# Sequence variants of a nanobody against a putative pterin-4-alpha-carbinolamine dehydratase

The starting design is a 122-residue nanobody (VHH) that lies across the N-terminal segment and neighbouring helices of its target, a putative bacterial pterin-4-alpha-carbinolamine dehydratase. All structures and binding effects here are model predictions, and experiments might show otherwise.

Target sequence: MAKLTDEELEVFLTNTEGWASQGDAIVKDFPFPGFRAAIAFVNRVADRAEEARHHPDIEIRYNHVRISLSTHDAGGVTEKDVAGAAGIDEAADSEAGAAGPDGG

Starting design: EVQLVESGGGVVQPGGSLRLSCAASGFTLSDAWMTWYRQAAGIERELIASILGTGRSFYADSVKGRFTISRDNSENTMYLQMNSLRAEDTGLYYCVKRNSDADVSPEEGRVWGQGTLVTVSS

Predicted structure:
């Protein structure tokens, strides 16, 4: 899987909110109202990653989740990472950052 | 064989609209990362819009809010709806299928259409 060109990456980043280039990866921080909401988000991310067979690095600090995506075989950001980032944003947006109003 | 055929270019007044089409054959368009590029005279080609297999789209800042990329899977055709056209939108517009083969560079492995000319007269 070939890396994105600089132009492709720039266009992708300007079309997202909060994703940024960091080293050979793209990263985004997701805040939540509490720990349970953060874990619910992580589980939705895990479901998407398993289906795509492409997994992010996930760091959980209480109610903050940092997602990092790269393709190690390519040494950088590829089409898989762009698709992954889009799916992760959907996982966050579908619940407004929570698993619902009453936590379920 | 992968083929891309653009159409819909023409001459239009500033503020007008055009819809470009990219008819694809040899692959399923809804599985591909498809892109529109444009090239004005004397300028390097510019990536202006992409649509992923999932249907999510991305736009260069120069066209955001004015252009919309879309597709019709039953016709295996991608579209670029261009509104509020300006003189600087004049150029040759290409649709491109991105090659995901890891053994070639992104530029070398792309399949390009022939282009369709858009002229916005001021």
């Amino acid at each position: 899987m070939a890396k994105l060109t600089d132009e492709e990456l720039e266009v992708f980043l300007t079309n997202t909110e909060g994703w940024a280039s960091q080293g050979d990866a793209i990263v985004k921080d997701f805040p939540f109202p509490g720990f349970r909401a953060a874990i619910a988000f992580v589980n939705r991310v895990a479901d998407r990653a398993e289906e795509a067979r492409h997994h992010p690095d996930i760091e959980i600090r209480y109610n903050h989740v940092r997602i990092s995506l790269s393709t190690h075989d390519a040494g950088g950001v590829t089409e898989k990472d762009v698709a992954g980032a889009a799916g992760i944003d959907e996982a966050a947006d579908s619940e407004a950052g929570a698993a619902g109003p009453d936590g379920g | 064989e992968v083929q891309l055929v653009e159409s819909g270019g023409g001459v239009v007044q500033p503020g007008g609209s055009l819809r470009l089409s990219c008819a694809a054959s040899g692959f399923t368009l809804s599985d591909a990362w498809m892109t529109w590029y444009r090239q004005a005279a004397g300028i390097e080609r510019e990536l202006i819009a992409s649509i992923l297999g999932t249907g999510r789209s991305f736009y260069a800042d120069s066209v955001k809010g004015r252009f919309t990329i879309s597709r019709d899977n039953s016709e295996n055709t991608m579209y670029l709806q261009m509104n509020s056209l300006r003189a600087e939108d004049t150029g040759l517009y290409y649709c491109v299928k991105r090659n995901s083969d890891a053994d070639v560079s992104p530029e070398e492995g792309r399949v390009w259409g022939q282009g369709t000319l858009v002229t916005v007269s001021s």

Numbering is sequential along each chain and follows no antibody scheme. Target residues are always identified as such, and all others belong to the binder.

Framework residue L47 rests on target E7, E8 and V11, with a backbone hydrogen bond to the first of these, while W33 in CDR1 covers target L4, E79 and V82. In CDR2, R56 lies against target A86, F58 meets target F12, N15 and V82, and the Y59 backbone hydrogen-bonds to target N15. Framework K64 bonds to the backbone of target T14. In CDR3, R98 forms salt bridges with target E8 and E79, R110 pairs with target E8, and S100 and P106 rest on target M1 and T5, respectively.

Each round applies mutations chosen by a script to the parent sequence, meaning the best design up to that point.

Round 1. After Y59T, the binder is predicted to hold the target about as tightly as the parent sequence does. Threonine keeps the hydrogen bond to target N15. That bond comes from the binder's backbone, which probably explains why the aromatic ring is dispensable. The parent sequence stays as it is.

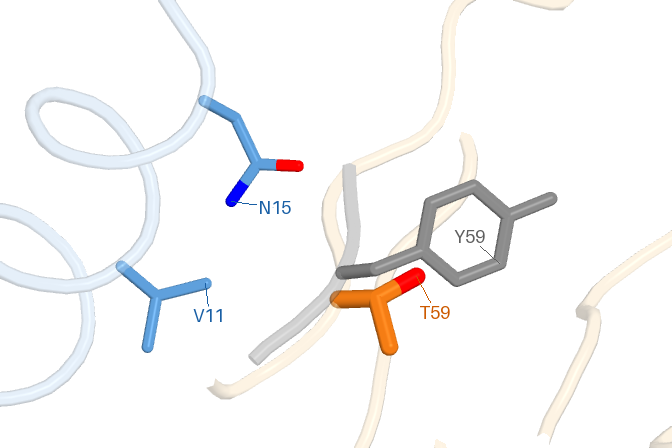
Y59T beside target V11 and N15, with the old side chain in gray, the new one in orange and target residues in blue. These views use one predicted model apiece and draw its polar contacts as dashes; only those that persist from model to model count as bonds in the text.

Round 2. Predicted binding with F58R worsens sharply. Phenylalanine sits against target F12, N15 and V82, whereas the arginine variant has no reliably modelled position. A charged group is probably costly to bury on this largely nonpolar helical surface, and F58 stays.

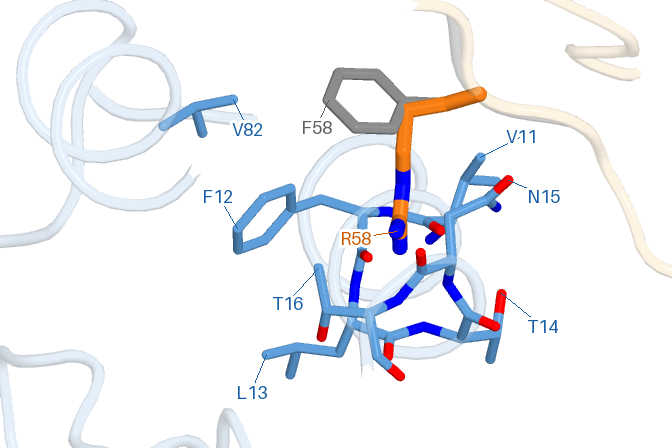
F58R laid onto the parent's pose, near target V11, F12, N15 and V82.

Round 3. The S100R mutant should bind less avidly than the parent sequence. Serine lies against target M1, and the contacts of its replacement are uncertain. A long side chain may be hard to fit beside the target's N-terminus. The mutation is dropped.

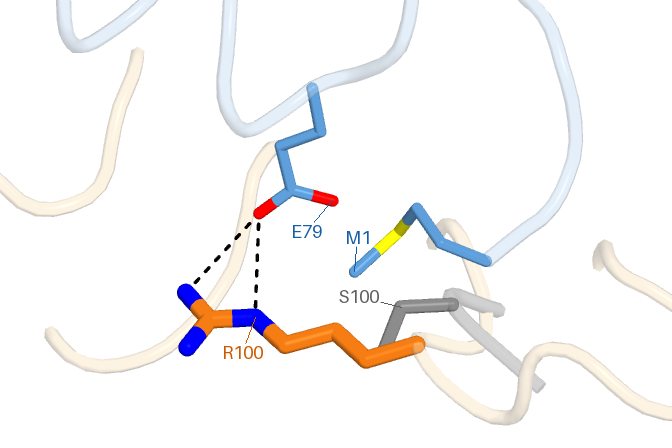
S100R with target M1 and E79.

Round 4. Computed binding after S100V+A102L is worse than that of the parent sequence. S100 rests on target M1, and A102, also in CDR3, grazes target M1 and A2. The more hydrophobic pair gives no dependable binding geometry and is discarded. Neither mutation can be blamed alone.

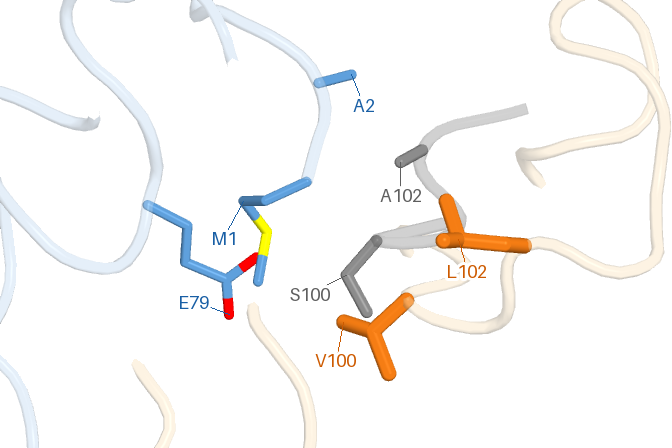
S100V+A102L superposed on the parent's pose, with target M1, A2 and E79.

Round 5. In the D101I variant, predicted recognition of the target is much poorer. D101 in CDR3 has no persistent target contact and the variant cannot be placed reliably, so contacts do not explain the loss. The aspartate, which is retained, may support the loop's shape or solvation.

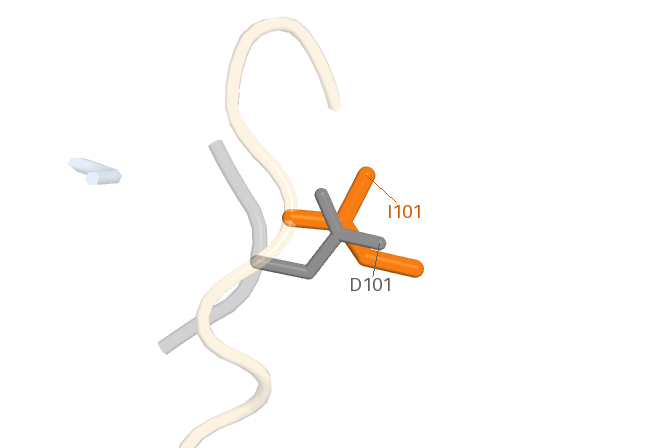
D101I, with no target residue close enough to be drawn.

Round 6. After F58L, the binder is expected to grip the target far more tightly than the parent sequence does. Leucine keeps the packing against target F12 and N15 but gives up target V82. Elsewhere, R56 and R98 gain hydrogen bonds to the backbones of target N15 and K3, respectively, and S100 no longer rests on target M1. A smaller side chain that is still hydrophobic may let the whole binder settle better. This variant becomes the parent sequence.

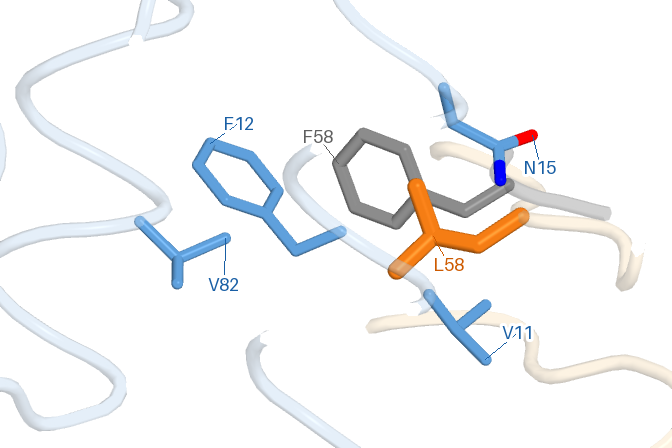
F58L among target V11, F12, N15 and V82.

Round 7. Modelled binding with S100Y worsens. In the new parent sequence, S100 hydrogen-bonds to target E79. Tyrosine keeps that bond and adds packing against target M1 and E79, while R98 also gains packing on target E79. The added contacts do not account for the decline, although a cost of bulk would agree with round 3. Serine is kept.

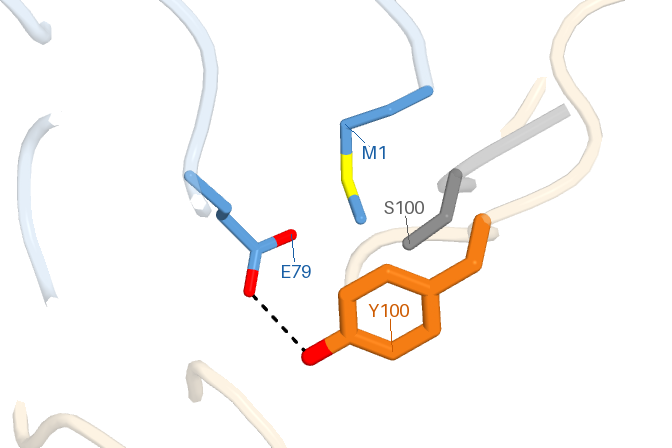
S100Y with target M1 and E79.

Round 8. The L52K+L58G mutant should bind far less avidly than the parent sequence. L52 in CDR2 only brushes target V82, while L58 sits on target F12 and N15. The variant has no trustworthy modelled arrangement and is set aside. Removing the side chain at 58 and placing a charge near a nonpolar residue could each contribute.

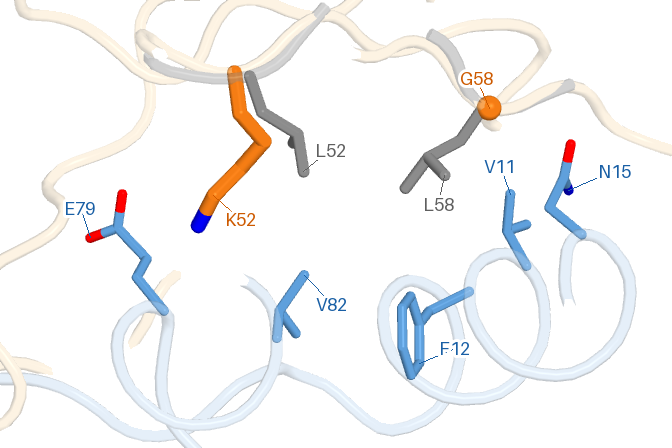
L52K+L58G laid onto the parent's pose, with target V11, F12, N15, E79 and V82.

Round 9. Predicted binding after A102M is weaker than that of the parent sequence. The light contact of alanine with target M1 and A2 gives way to a hydrogen bond between the backbones of M102 and target M1. That bond offers no explanation for the loss, and A102 remains.

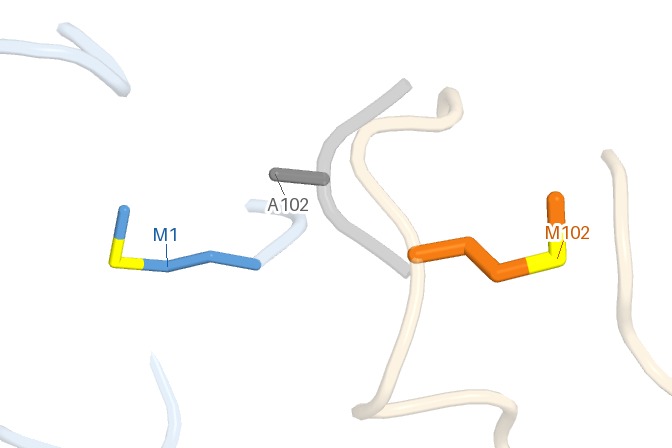
A102M beside target M1, with the parent binder laid onto the new pose.

Round 10. In the R98L+S100R variant, computed recognition is much poorer. R98 bonds to the backbone of target A2 and K3, lies against target E8 and forms salt bridges with target E8 and E79. Leucine offers only packing on target E79. R100 trades the serine's hydrogen bond for a salt bridge to target E79 and rests on target M1, while R110 gains a bond to the backbone of target K3. These gains apparently cannot replace the R98 network, though S100R may carry its own cost. Neither mutation is kept.

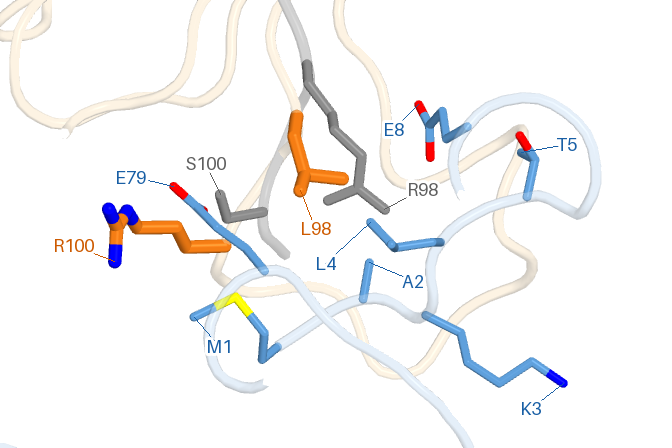
R98L+S100R with target M1 to T5, E8 and E79.

Round 11. After S100D, the binder should hold the target about as firmly as the parent sequence does. Aspartate loses the hydrogen bond to target E79 and brings a like charge close to it, but gains packing on target M1. The effects may offset each other, and a small polar residue seems easier to accommodate here than arginine or tyrosine. The parent sequence is unchanged.

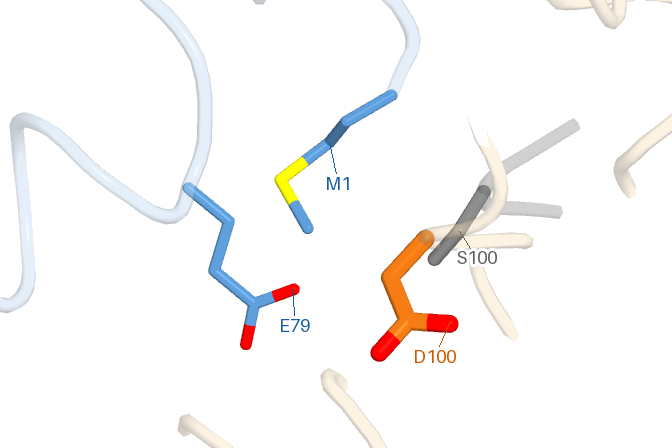
S100D with target M1 and E79.

Round 12. Predicted binding with R98D worsens greatly. Arginine links target E8 and E79 to the backbone of target A2 and K3, whereas the aspartate variant cannot be positioned with confidence. A short acidic side chain would probably repel the glutamates, and it cannot donate the same hydrogen bonds. R98 is retained.

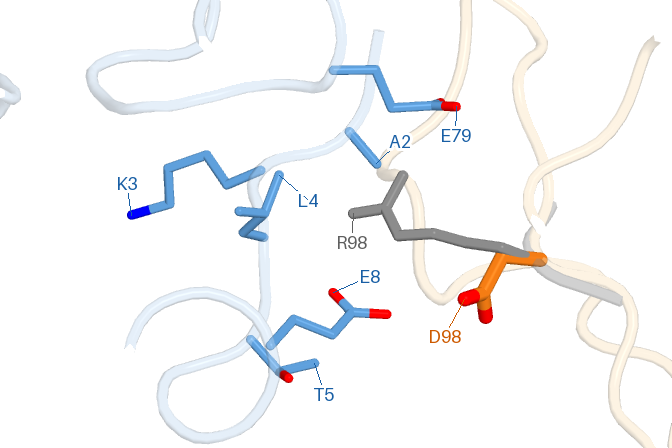
R98D superposed on the parent's pose, with target A2 to T5, E8 and E79.

Round 13. The R56N+D101E mutant should bind much as the parent sequence does. Asparagine loses the arginine's bond to the backbone of target N15 and only skims target A86. E101, like D101, makes no lasting target contact. The contrast with D101I suggests that an acidic residue suits position 101, although the paired mutations could mask each other. Neither is carried forward.

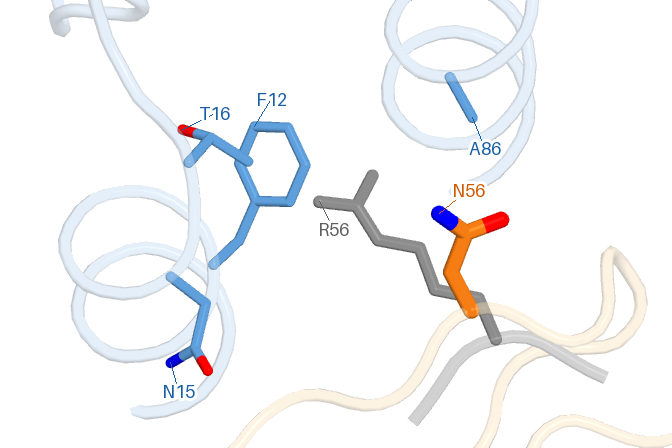
R56N with target F12, N15, T16 and A86.

Round 14. Modelled binding after R98K is worse than that of the parent sequence. Lysine preserves the packing and salt bridge with target E8 and the bond to the backbone of target K3, but loses the links to target A2 and E79. Positive charge alone thus seems insufficient, probably because arginine's broad guanidinium group can engage more partners at once. Arginine stays.

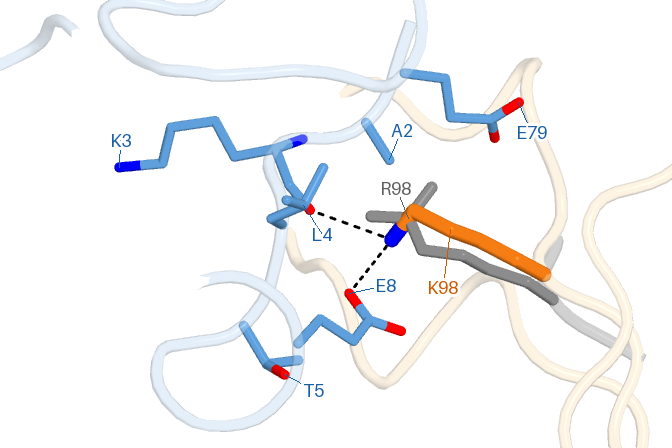
R98K with target A2 to T5, E8 and E79.

Round 15. In the A102D variant, predicted recognition is essentially unchanged. Where alanine grazes target M1 and A2, aspartate lies against target M1 and hydrogen-bonds to its backbone. P106 also gains packing on target A2. As in round 9, extra contact with the tip of the target chain brings no evident benefit, and the mutation is not adopted.

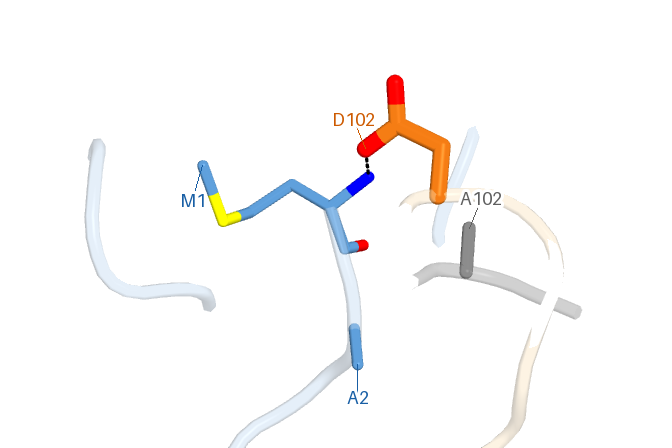
A102D with target M1 and A2.

Round 16. After Y59W, the binder is predicted to hold the target more loosely than the parent sequence does. The backbone bond to target N15 persists, and R98 and P106 gain packing on target E79 and A2, respectively. These contacts leave the loss unexplained. Since threonine is tolerated in round 1, the large indole may be awkward to accommodate. Y59 is kept.

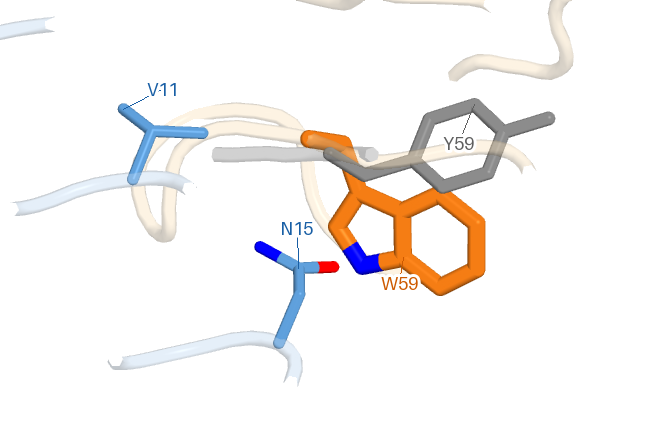
Y59W with target V11 and N15.

Round 17. Computed binding with R56Q improves. Glutamine gives up the bond to the backbone of target N15 and lightly touches target F12, T16 and A86, while nearby T54 comes to rest on target A83. The gain may reflect a better seating of CDR2. Charge removal alone is a doubtful explanation, because asparagine, paired with D101E, gives no gain in round 13. R56Q joins the parent sequence.

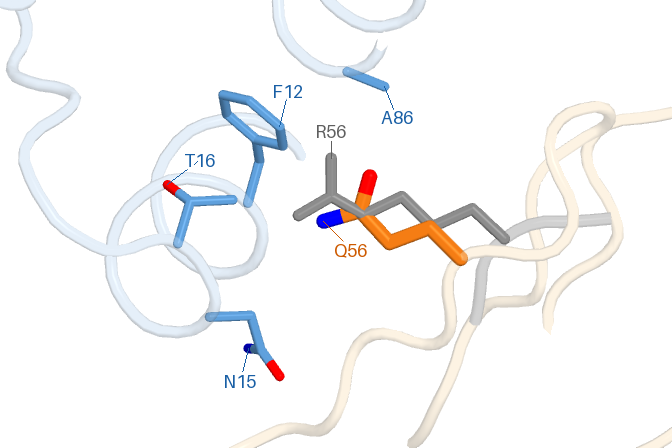
R56Q with target F12, N15, T16 and A86.

Round 18. The G109L+R110H mutant should bind more avidly than the parent sequence. G109 in CDR3 has no stable target contact, whereas leucine brushes target A2, K3 and T5. Histidine replaces the R110 salt bridge to target E8 with a hydrogen bond. W33 gains packing on target E8, and R98 exchanges its packing on that residue for target L4. The fit around this glutamate may be better, but neither mutation can be credited separately. Both enter the parent sequence.

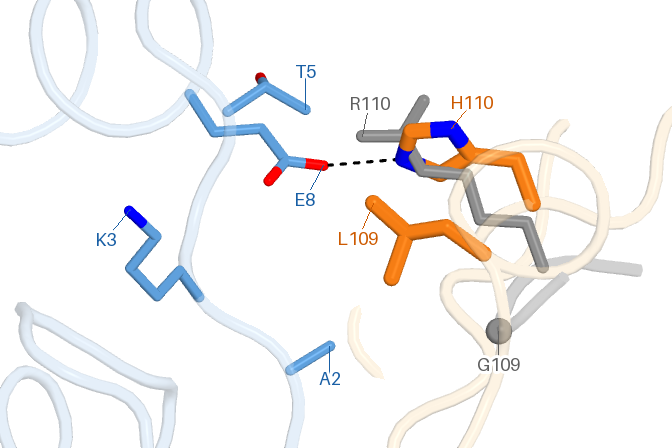
G109L+R110H with target A2, K3, T5 and E8.

Round 19. Predicted binding after L58S+S100T is far worse than that of the parent sequence. S58 still meets target N15 but loses the leucine's contact with target F12. T100 lies against target E79, where serine only skims target M1 and E79, and R98 loses its packing on that glutamate. Lost hydrophobic contact at 58 would agree with rounds 2 and 8, although S100T may contribute. The pair is rejected.

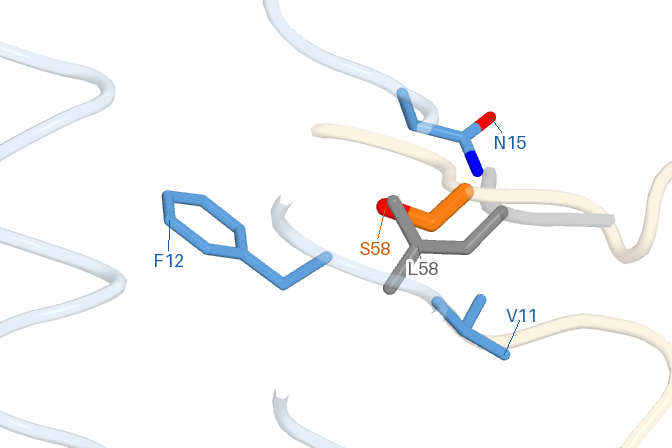
L58S with target V11, F12 and N15.

The best design of the series is the round 18 variant, which carries R56Q+F58L+G109L+R110H. It is predicted to bind far better than the starting design, and its interface is modelled with confidence.

Final design: EVQLVESGGGVVQPGGSLRLSCAASGFTLSDAWMTWYRQAAGIERELIASILGTGQSLYADSVKGRFTISRDNSENTMYLQMNSLRAEDTGLYYCVKRNSDADVSPEELHVWGQGTLVTVSS

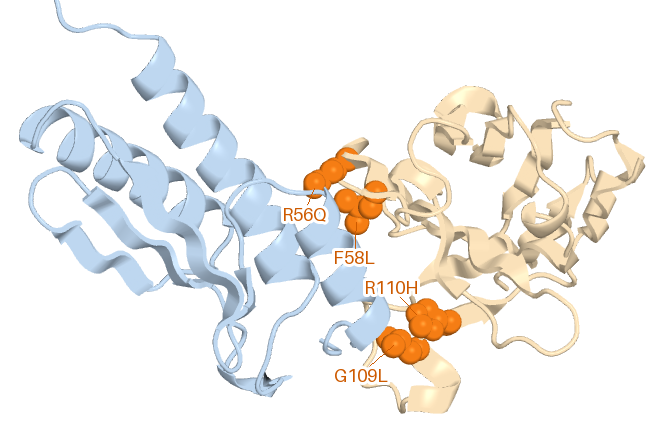
The whole final complex, with the target in pale blue, the binder in pale orange and the side chains that differ from the start as orange spheres.

Against this target, the predictions favor a hydrophobic contact on target F12 and N15 together with a polar network around target E8 and E79. Position 58 supplies the former and does best with leucine. Phenylalanine is less suitable, and every variant with arginine, glycine or serine there fares much worse than its parent. Position 98 supplies the latter and favors arginine, which reaches both the glutamates and the target's N-terminal backbone. Lysine substitutes only in part, and the leucine and aspartate variants do very poorly. W33, L47, K64 and the Y59 backbone contact the target in both the starting and final designs, though only position 59 among them is varied.

Around this core, the predictions favor glutamine at 56, leucine at 109 together with histidine at 110, a small polar residue at 100 and an acidic one at 101. They argue against tryptophan at 59, bulky side chains at 100 and large hydrophobic ones at 101 or 102. Added contact with target M1 does not improve predicted binding in any variant that makes it.